# Fitting a minibinder to a carboxymuconolactone decarboxylase-like protein

How can a small protein cover hydrophobic side chains while satisfying the charged and polar groups scattered among them? That is the problem posed by this mostly helical site on a carboxymuconolactone decarboxylase-like domain-containing protein from Bacillales.

Target sequence: MSLRFNYQKENPEALQTMLKLEGFNSKSGLDKKLYELIKIRASQMNGCAYCVDMHTKDLGKMGESQERMHLISVWREANDIFSDKEKAVLELTEAVTNISKNGVPQNLYEKVLTYFSEKEYIDMIMAINTINCWNRIAISTGMYPGCF

Starting 70-residue binder: SNQGFANEIKKIYDEDPQGDDLSLFALEQFISGLKIIVDEADPGKEKDLYELSKSLLAKFQKIMAKDEAQ

Predicted structure:
Amino acid sequence: MSLRFNYQKENPEALQTMLKLEGFNSKSGLDKKLYELIKIRASQMNGCAYCVDMHTKDLGKMGESQERMHLISVWREANDIFSDKEKAVLELTEAVTNISKNGVPQNLYEKVLTYFSEKEYIDMIMAINTINCWNRIAISTGMYPGCF
Amino acid sequence: SNQGFANEIKKIYDEDPQGDDLSLFALEQFISGLKIIVDEADPGKEKDLYELSKSLLAKFQKIMAKDEAQ
Repeated sequence: MSLRFNYQKENPEALQTMLKLEGFNSKSGLDKKLYELIKIRASQMNGCAYCVDMHTKDLGKMGESQERMHLISVWREANDIFSDKEKAVLELTEAVTNISKNGVPQNLYEKVLTYFSEKEYIDMIMAINTINCWNRIAISTGMYPGCF
Repeated sequence: SNQGFANEIKKIYDEDPQGDDLSLFALEQFISGLKIIVDEADPGKEKDLYELSKSLLAKFQKIMAKDEAQ
């Protein structure tokens, strides 16, 4: 897919609105590495190459290993590479991204709450919503790595 | 508004002028948005917006160049 148009040029308020969501997420106290895992997994599921490229670069800049980054897409089969807390976050990310399929099953909700408060749970939901919104903008306007 | 965007970006810069807490993703969005303002603002009618955006663009491009060299 080539770039259809530059969304920032056609409606700069869309970018400004998305930056307000990022401001909320930055103030939430959500662990930055967990947020990057959320961003990468959601972007892989939605097939957003622009977002996967940028967020894997960002996670690598934070010191994440190439091994762990390569295994995010298959985290269920990566055994002890990801902690149980990280696995709960990755599973929640998948469920919320594909929310129309099964919602968030009760057993997943309960598992997530063994590691996180209800406040942290909603903070993660907002982070997942934000990256899904970015994915939808990027895919629907044909953004690709290096398009800017 | 373009002024609202530029003001928010200025606030982000003032709080972190070295860009130590900025992701590459954020830097790309800021630079792209600022380029559009610089290209499209009327310098006679929107002088303050144009000059602010041009200044911020140069600052964030410098931050991005530093990050890519690391």

All structures and binding outcomes here are a computer model's predictions, not measurements. Each step edits the best binder so far, called the reference, and is compared with it. Edits come in groups, so explanations of their individual roles are inferences.

## Phe5→Glu, Edit of Glu28→Leu and Asp67→His

What happens when one acid is added and two are removed? Predicted binding is reduced, and the variant cannot be placed reliably. In the reference, Phe5 lies against target Leu15 and Leu19, while binder Glu28 hydrogen-bonds to target Tyr50. A carboxylate probably suits those leucines poorly, and a leucine side chain cannot make that bond.

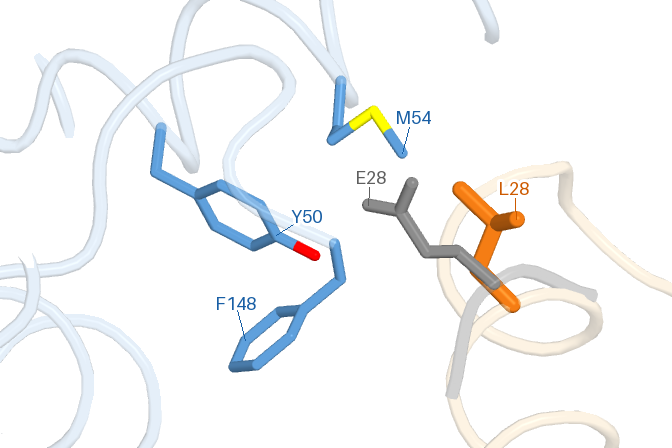
Glu28→Leu near target Tyr50, Met54 and Phe148, with the old side chain gray, the new one orange and target residues blue. Dashes in these pictures mark polar contacts in a single prediction; some don't hold up in repeat predictions, and the text doesn't count them.

## Ser32→Asp and Ile36→Lys

Can the binder's second helix take two new charges? The pair is predicted to be severely damaging. No trustworthy arrangement emerges, but the edits plausibly disturb the serine's hydrogen bond to target Gln8 and the isoleucine's packing against target Gln8 and Lys9.

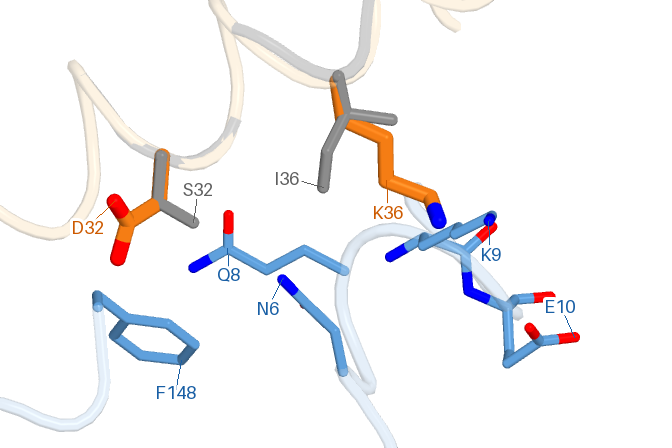
Ser32→Asp and Ile36→Lys, laid onto the reference pose, near target Gln8, Lys9 and Phe148.

## Phe25→Tyr and Gln29→Leu

What if a ring gains a hydroxyl and an amide becomes hydrocarbon? This is predicted to destabilize the complex, leaving its geometry uncertain. Binder Phe25 nestles among target Tyr50, Met54, His55 and Trp134, where a hydroxyl may not fit. Leucine also cannot reproduce the glutamine's hydrogen bonds to target Tyr7, Gln8 and Tyr50.

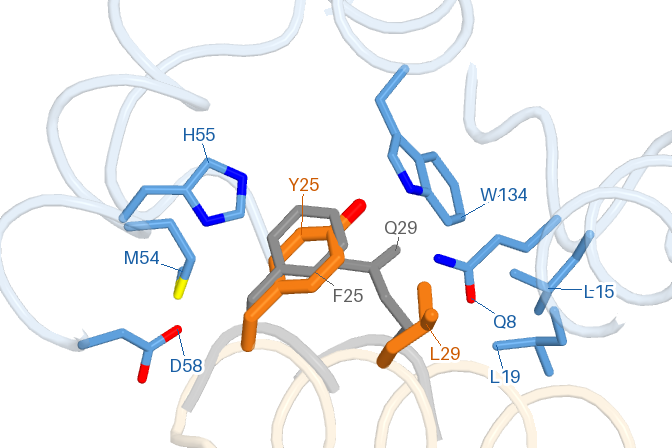
Phe25→Tyr and Gln29→Leu amid target Gln8, Met54, His55 and Trp134.

## Phe5→Leu and Ala26→Val

How does shrinking one nonpolar side chain and enlarging another fare? It is predicted to boost binding greatly, and both edits enter the reference. In the first helix, leucine keeps target Leu15 and Gln16 as partners but trades Leu19 for Pro12. In the second, valine reaches target Glu22, whereas alanine had no lasting contact. Binder Glu8 and Gln29 also gain contacts, suggesting that both helices settle better.

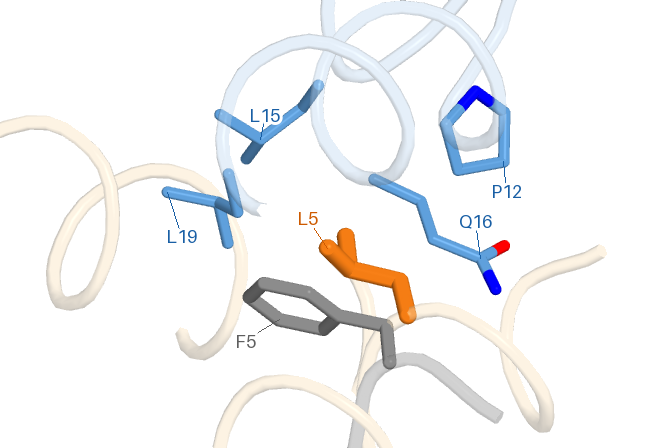
Phe5→Leu beside target Pro12, Leu15, Gln16 and Leu19.

## Ser1→Phe, Ile9→Lys and Gln29→Ser

What follows from a terminal ring, a new charge and a shorter polar group? Predicted binding is sharply reduced, with no dependable structure to inspect. Binder Ser1 and Ile9 only graze the target, so suspicion falls on position 29, where serine is probably too short to link target Tyr7, Gln8 and Tyr50.

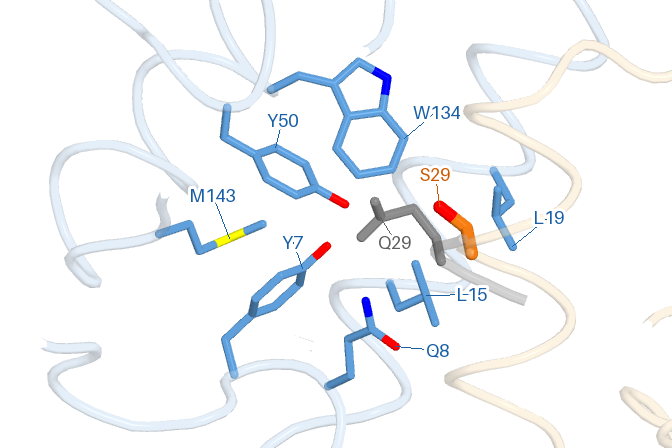
Gln29→Ser with target Tyr7, Gln8, Tyr50 and Trp134.

## Ile12→Thr, Asp21→Glu and Val26→Leu

Does it matter if two side chains lengthen while a third turns polar? The trio is predicted to be beneficial and is carried forward. The loop glutamate forms a salt bridge with target Lys32, which aspartate only brushed. Leucine maintains the packing against target Glu22, and threonine gives up a marginal contact with target Leu19. Added reach may help, though no edit is tested alone.

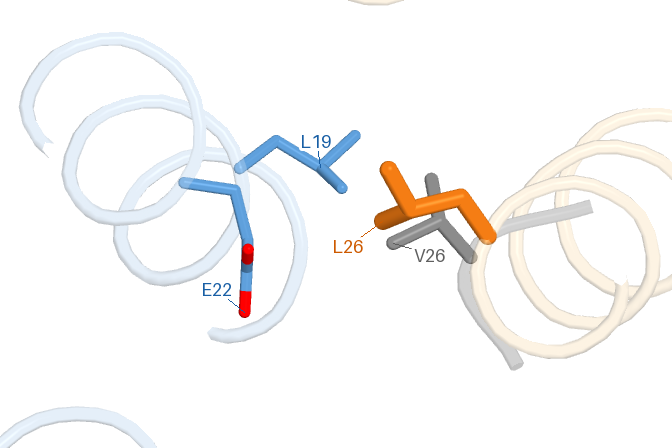
Val26→Leu next to target Leu19 and Glu22.

## Glu15→Asn and Glu21→Phe

How much do these two acids matter? Replacing them is predicted to be roughly neutral, and the reference stays. Salt bridges to target Lys27 and Lys32 disappear, while the phenylalanine meets target Ser26 and the backbone of binder Asp20 bonds to target Lys32. The new contacts may compensate, or the bridges may be worth little.

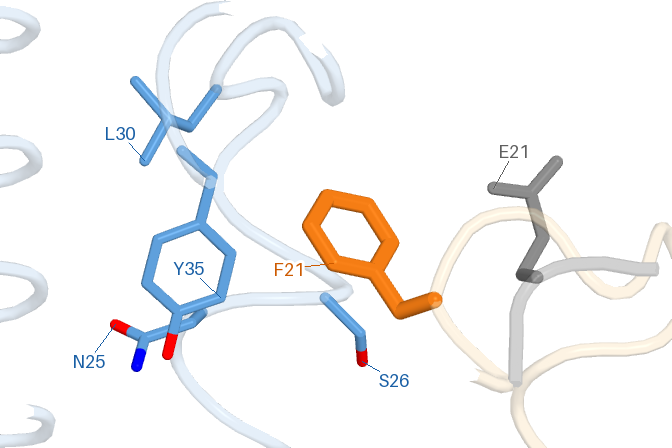
Glu21→Phe, with the old binder laid onto the new pose, near target Asn25, Ser26, Leu30 and Tyr35.

## Leu24→Glu and Ser32→Lys

Do charges suit these second-helix positions? They are predicted to diminish binding. Leucine lay along target Lys57, Asp58 and Lys61. Glutamate pairs with that Lys61 but sits near the like-charged Asp58, and binder Asp67 loses its own bridge to the lysine. At position 32, the hydrogen bond to target Gln8 vanishes.

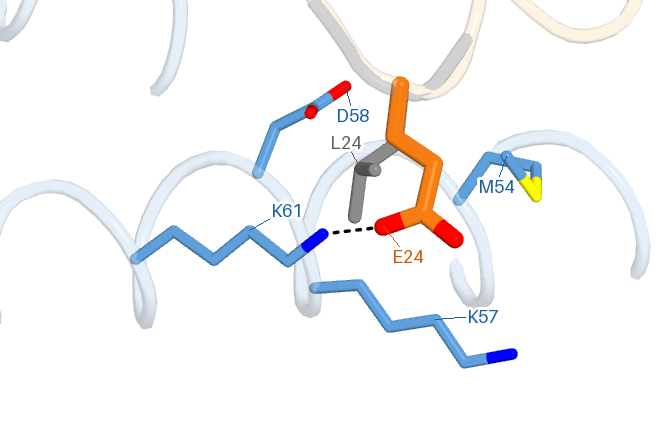
Leu24→Glu among target Met54, Lys57, Asp58 and Lys61.

## Leu24→Lys and Leu26→Tyr

What about a positive charge, paired with an aromatic ring? The combination is predicted to be deleterious. Lysine keeps the backbone bond to target Asp58 but packs only against target Lys57. Tyrosine adds a hydrogen bond to target Glu22, yet binder Gln29 slips off target Trp134. The lost packing seems to outweigh the new bond.

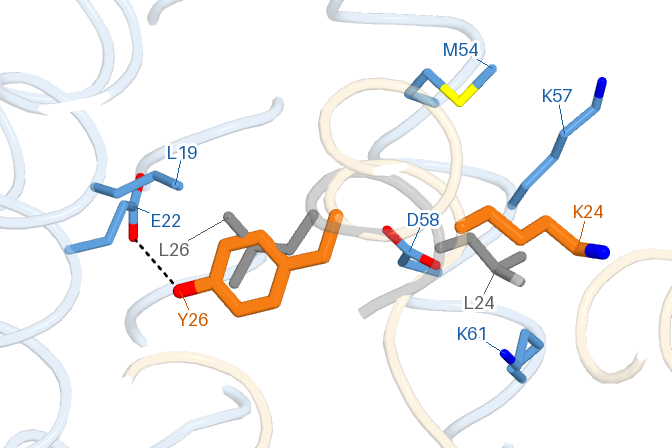
Leu24→Lys and Leu26→Tyr with target Glu22, Lys57, Asp58 and Lys61.

## Ser1→Ala and Leu26→Phe

How do a methyl at the terminus and a ring without the hydroxyl compare? Predicted binding is reduced. Phenylalanine adds contact with target Leu19, but the binder's first residue loses its backbone bond to target Glu13. Binder Glu15 and Gln29 also part from target Lys27 and Trp134, respectively, perhaps because the ring shifts the binder.

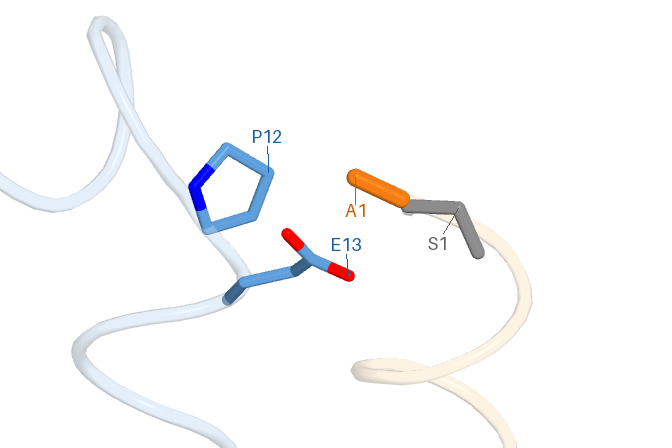
Ser1→Ala beside target Pro12 and Glu13.

## Leu24→Arg and Phe25→Ala

What if one neighbor grows while the other shrinks? The edits are predicted to destabilize the complex severely. Both new side chains pack only against target Met54. Removing the ring abandons target Tyr50, His55 and Trp134, probably leaving a hollow that arginine does not fill.

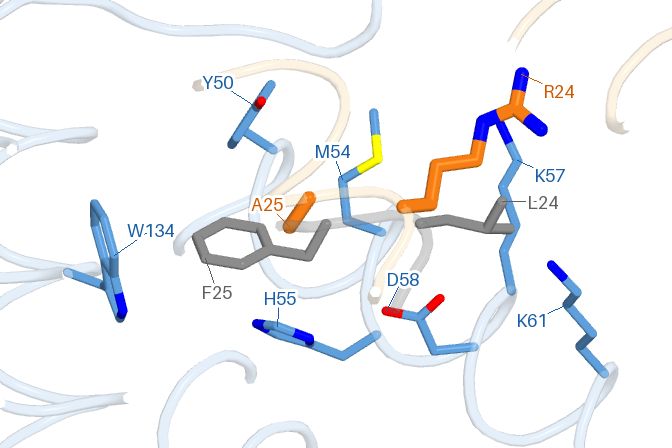
Leu24→Arg and Phe25→Ala facing target Tyr50, Met54, His55, Asp58 and Trp134.

## Phe25→Ser and Leu26→Ala

Can two small residues serve here? They are predicted to be highly deleterious. Serine retains only target Met54 from the ring's partners, and alanine loses hold of target Glu22. Binder Glu28 and Ser32 also leave target Phe148, suggesting that bulk here helps seat the rest of the helix.

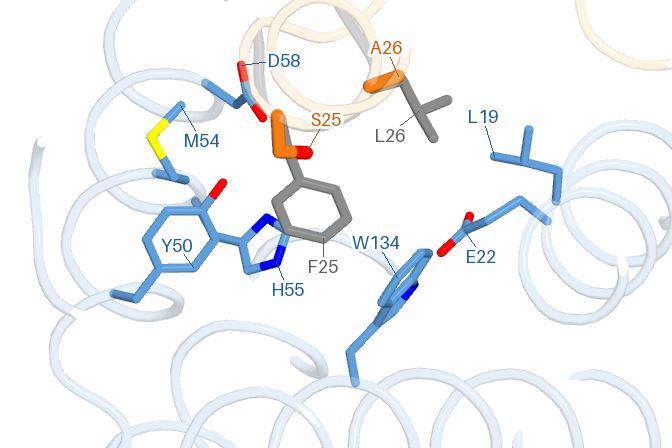
Phe25→Ser and Leu26→Ala near target Glu22, Tyr50, Met54 and Trp134.

## Gly4→Asn and Leu24→Asn

What do two uncharged amides bring? They are predicted to diminish binding. Position 4 skims target Gln16 both before and after. Binder Asn24 adds a hydrogen bond to target Asp58 but drops the contact with target Lys57. Leucine may be the better match for the hydrocarbon stems of these charged residues.

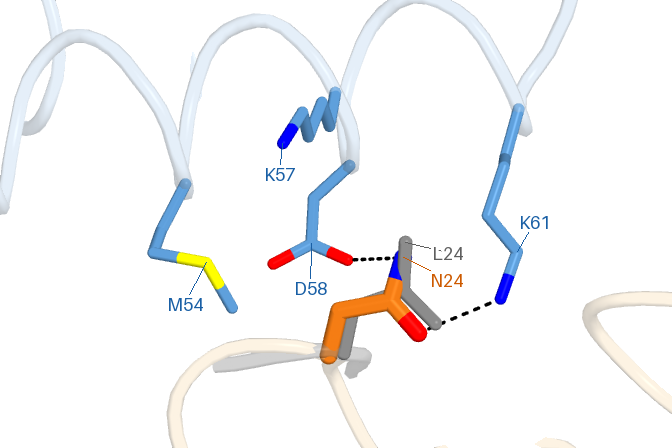
Leu24→Asn alongside target Lys57, Asp58 and Lys61.

## Glu21→Asp and Phe30→Ile

What comes of a shorter acid and a smaller hydrophobe? The pair is predicted to be advantageous and joins the reference. The restored aspartate keeps the salt bridge to target Lys32 and also packs against it. Isoleucine covers target Leu19 as the ring did, and binder Gln29 gains a backbone bond to target Gln8, hinting at a closer fit.

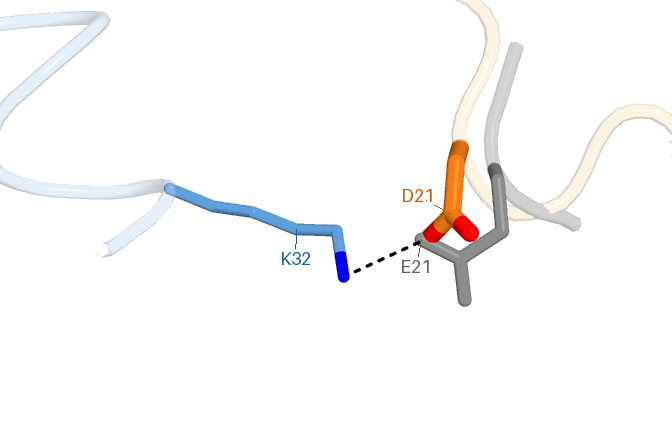
Glu21→Asp beside target Lys32.

## Lys11→Glu and Ser32→Asn

How does a charge reversal fare alongside a larger polar group? Together they are predicted to be damaging. Position 11 no longer holds a positive charge near target Lys27, but binder Glu15 loses its bridge to that lysine. Asparagine stays against target Phe148 without serine's hydrogen bond to target Gln8, another plausible cost.

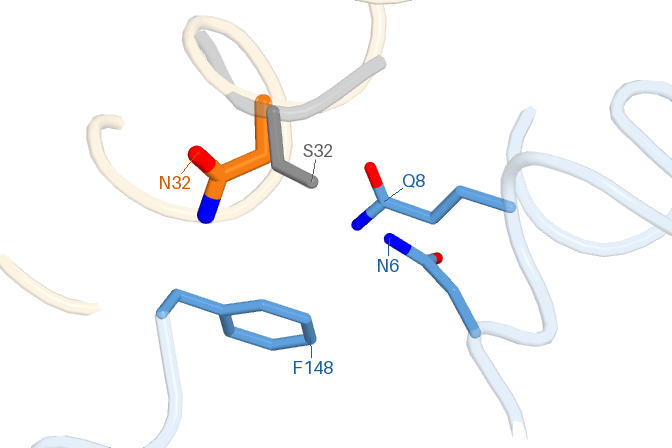
Ser32→Asn near target Asn6, Gln8 and Phe148.

## Leu26→Tyr, Gly33→Ser and Glu40→Arg

What does enlarging three second-helix residues do? Predicted binding is reduced. Tyrosine reaches target Leu19 and hydrogen-bonds to target Trp134, serine preserves the backbone bond to target Gln8, and arginine bonds to the backbone of target Lys9. These contacts do not explain the decline.

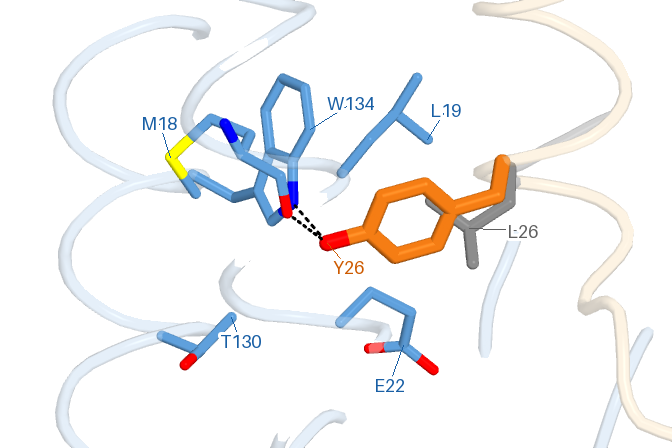
Leu26→Tyr among target Leu19, Glu22 and Trp134.

## Ser1→Tyr, Glu8→Leu and Ser32→Thr

Is more nonpolar surface useful at these positions? The step is predicted to destabilize the complex. Leucine touches the same target residues as glutamate: Gln16, Leu19 and Lys20. Tyrosine loses the backbone bond to target Glu13, and threonine, despite its hydroxyl, loses the bond to target Gln8. Polar contacts appear to be surrendered for little return.

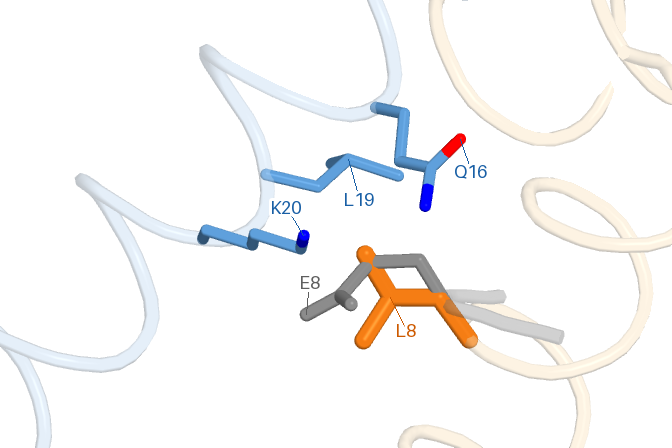
Glu8→Leu against target Gln16, Leu19 and Lys20.

## Gly4→Ser, Leu5→Asn and Glu28→Arg

What happens with a more polar first helix and a reversed charge in the second? The edits are predicted to diminish binding greatly. Serine bonds to target Gln16 and asparagine to the target backbone, but position 5 no longer covers target Leu15. Arginine loses both the hydrogen bond and the packing with target Tyr50. The new bonds apparently cannot repay these losses.

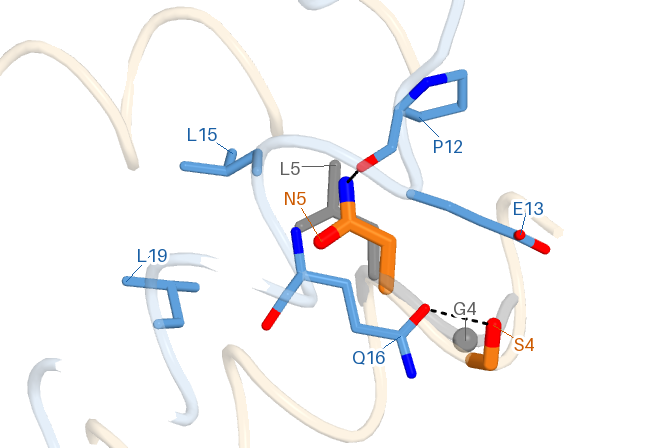
Gly4→Ser and Leu5→Asn near target Pro12, Leu15 and Gln16.

## What this target wants from a binder

The best design carries Phe5→Leu, Ile12→Thr, Ala26→Leu and Phe30→Ile relative to the start. Its predicted binding is greatly improved, and its interface is modelled with confidence.

Its sequence: SNQGLANEIKKTYDEDPQGDDLSLFLLEQIISGLKIIVDEADPGKEKDLYELSKSLLAKFQKIMAKDEAQ

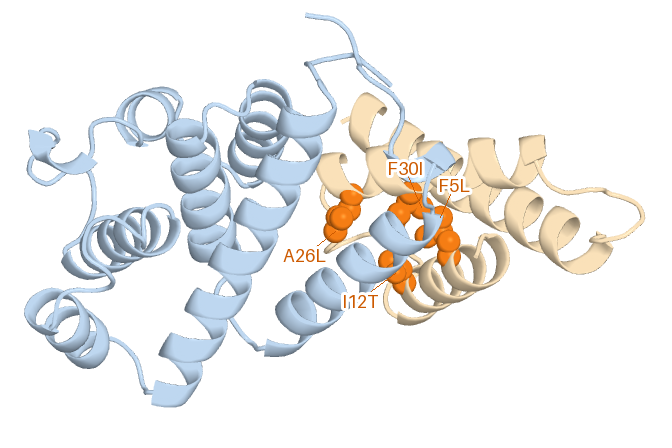
The final complex, with the target pale blue, the binder pale orange and side chains that differ from the start as orange spheres.

The predictions favor an interface centered on the binder's second helix. Phe25 supplies a ring for target Tyr50, Met54, His55 and Trp134. Aliphatic side chains suit the other packing sites: Leu24 along target Lys57 and Lys61, Leu26 at target Glu22, Ile30 at target Leu19, Ile36 at target Lys9 and, from the first helix, Leu5 at target Leu15. The favored polar residues are Glu28 for target Tyr50, Gln29 for target Tyr7, Gln8 and Tyr50, and a small Ser32 for target Gln8. The salt bridges from binder positions 15 and 21 look replaceable.

Although grouped edits blur individual effects, the predictions argue against shrinking binder residue 25, placing polar or charged groups at 5 or 24, putting aromatic rings at 26, enlarging 32, or giving up the hydrogen bonds at 28 and 29.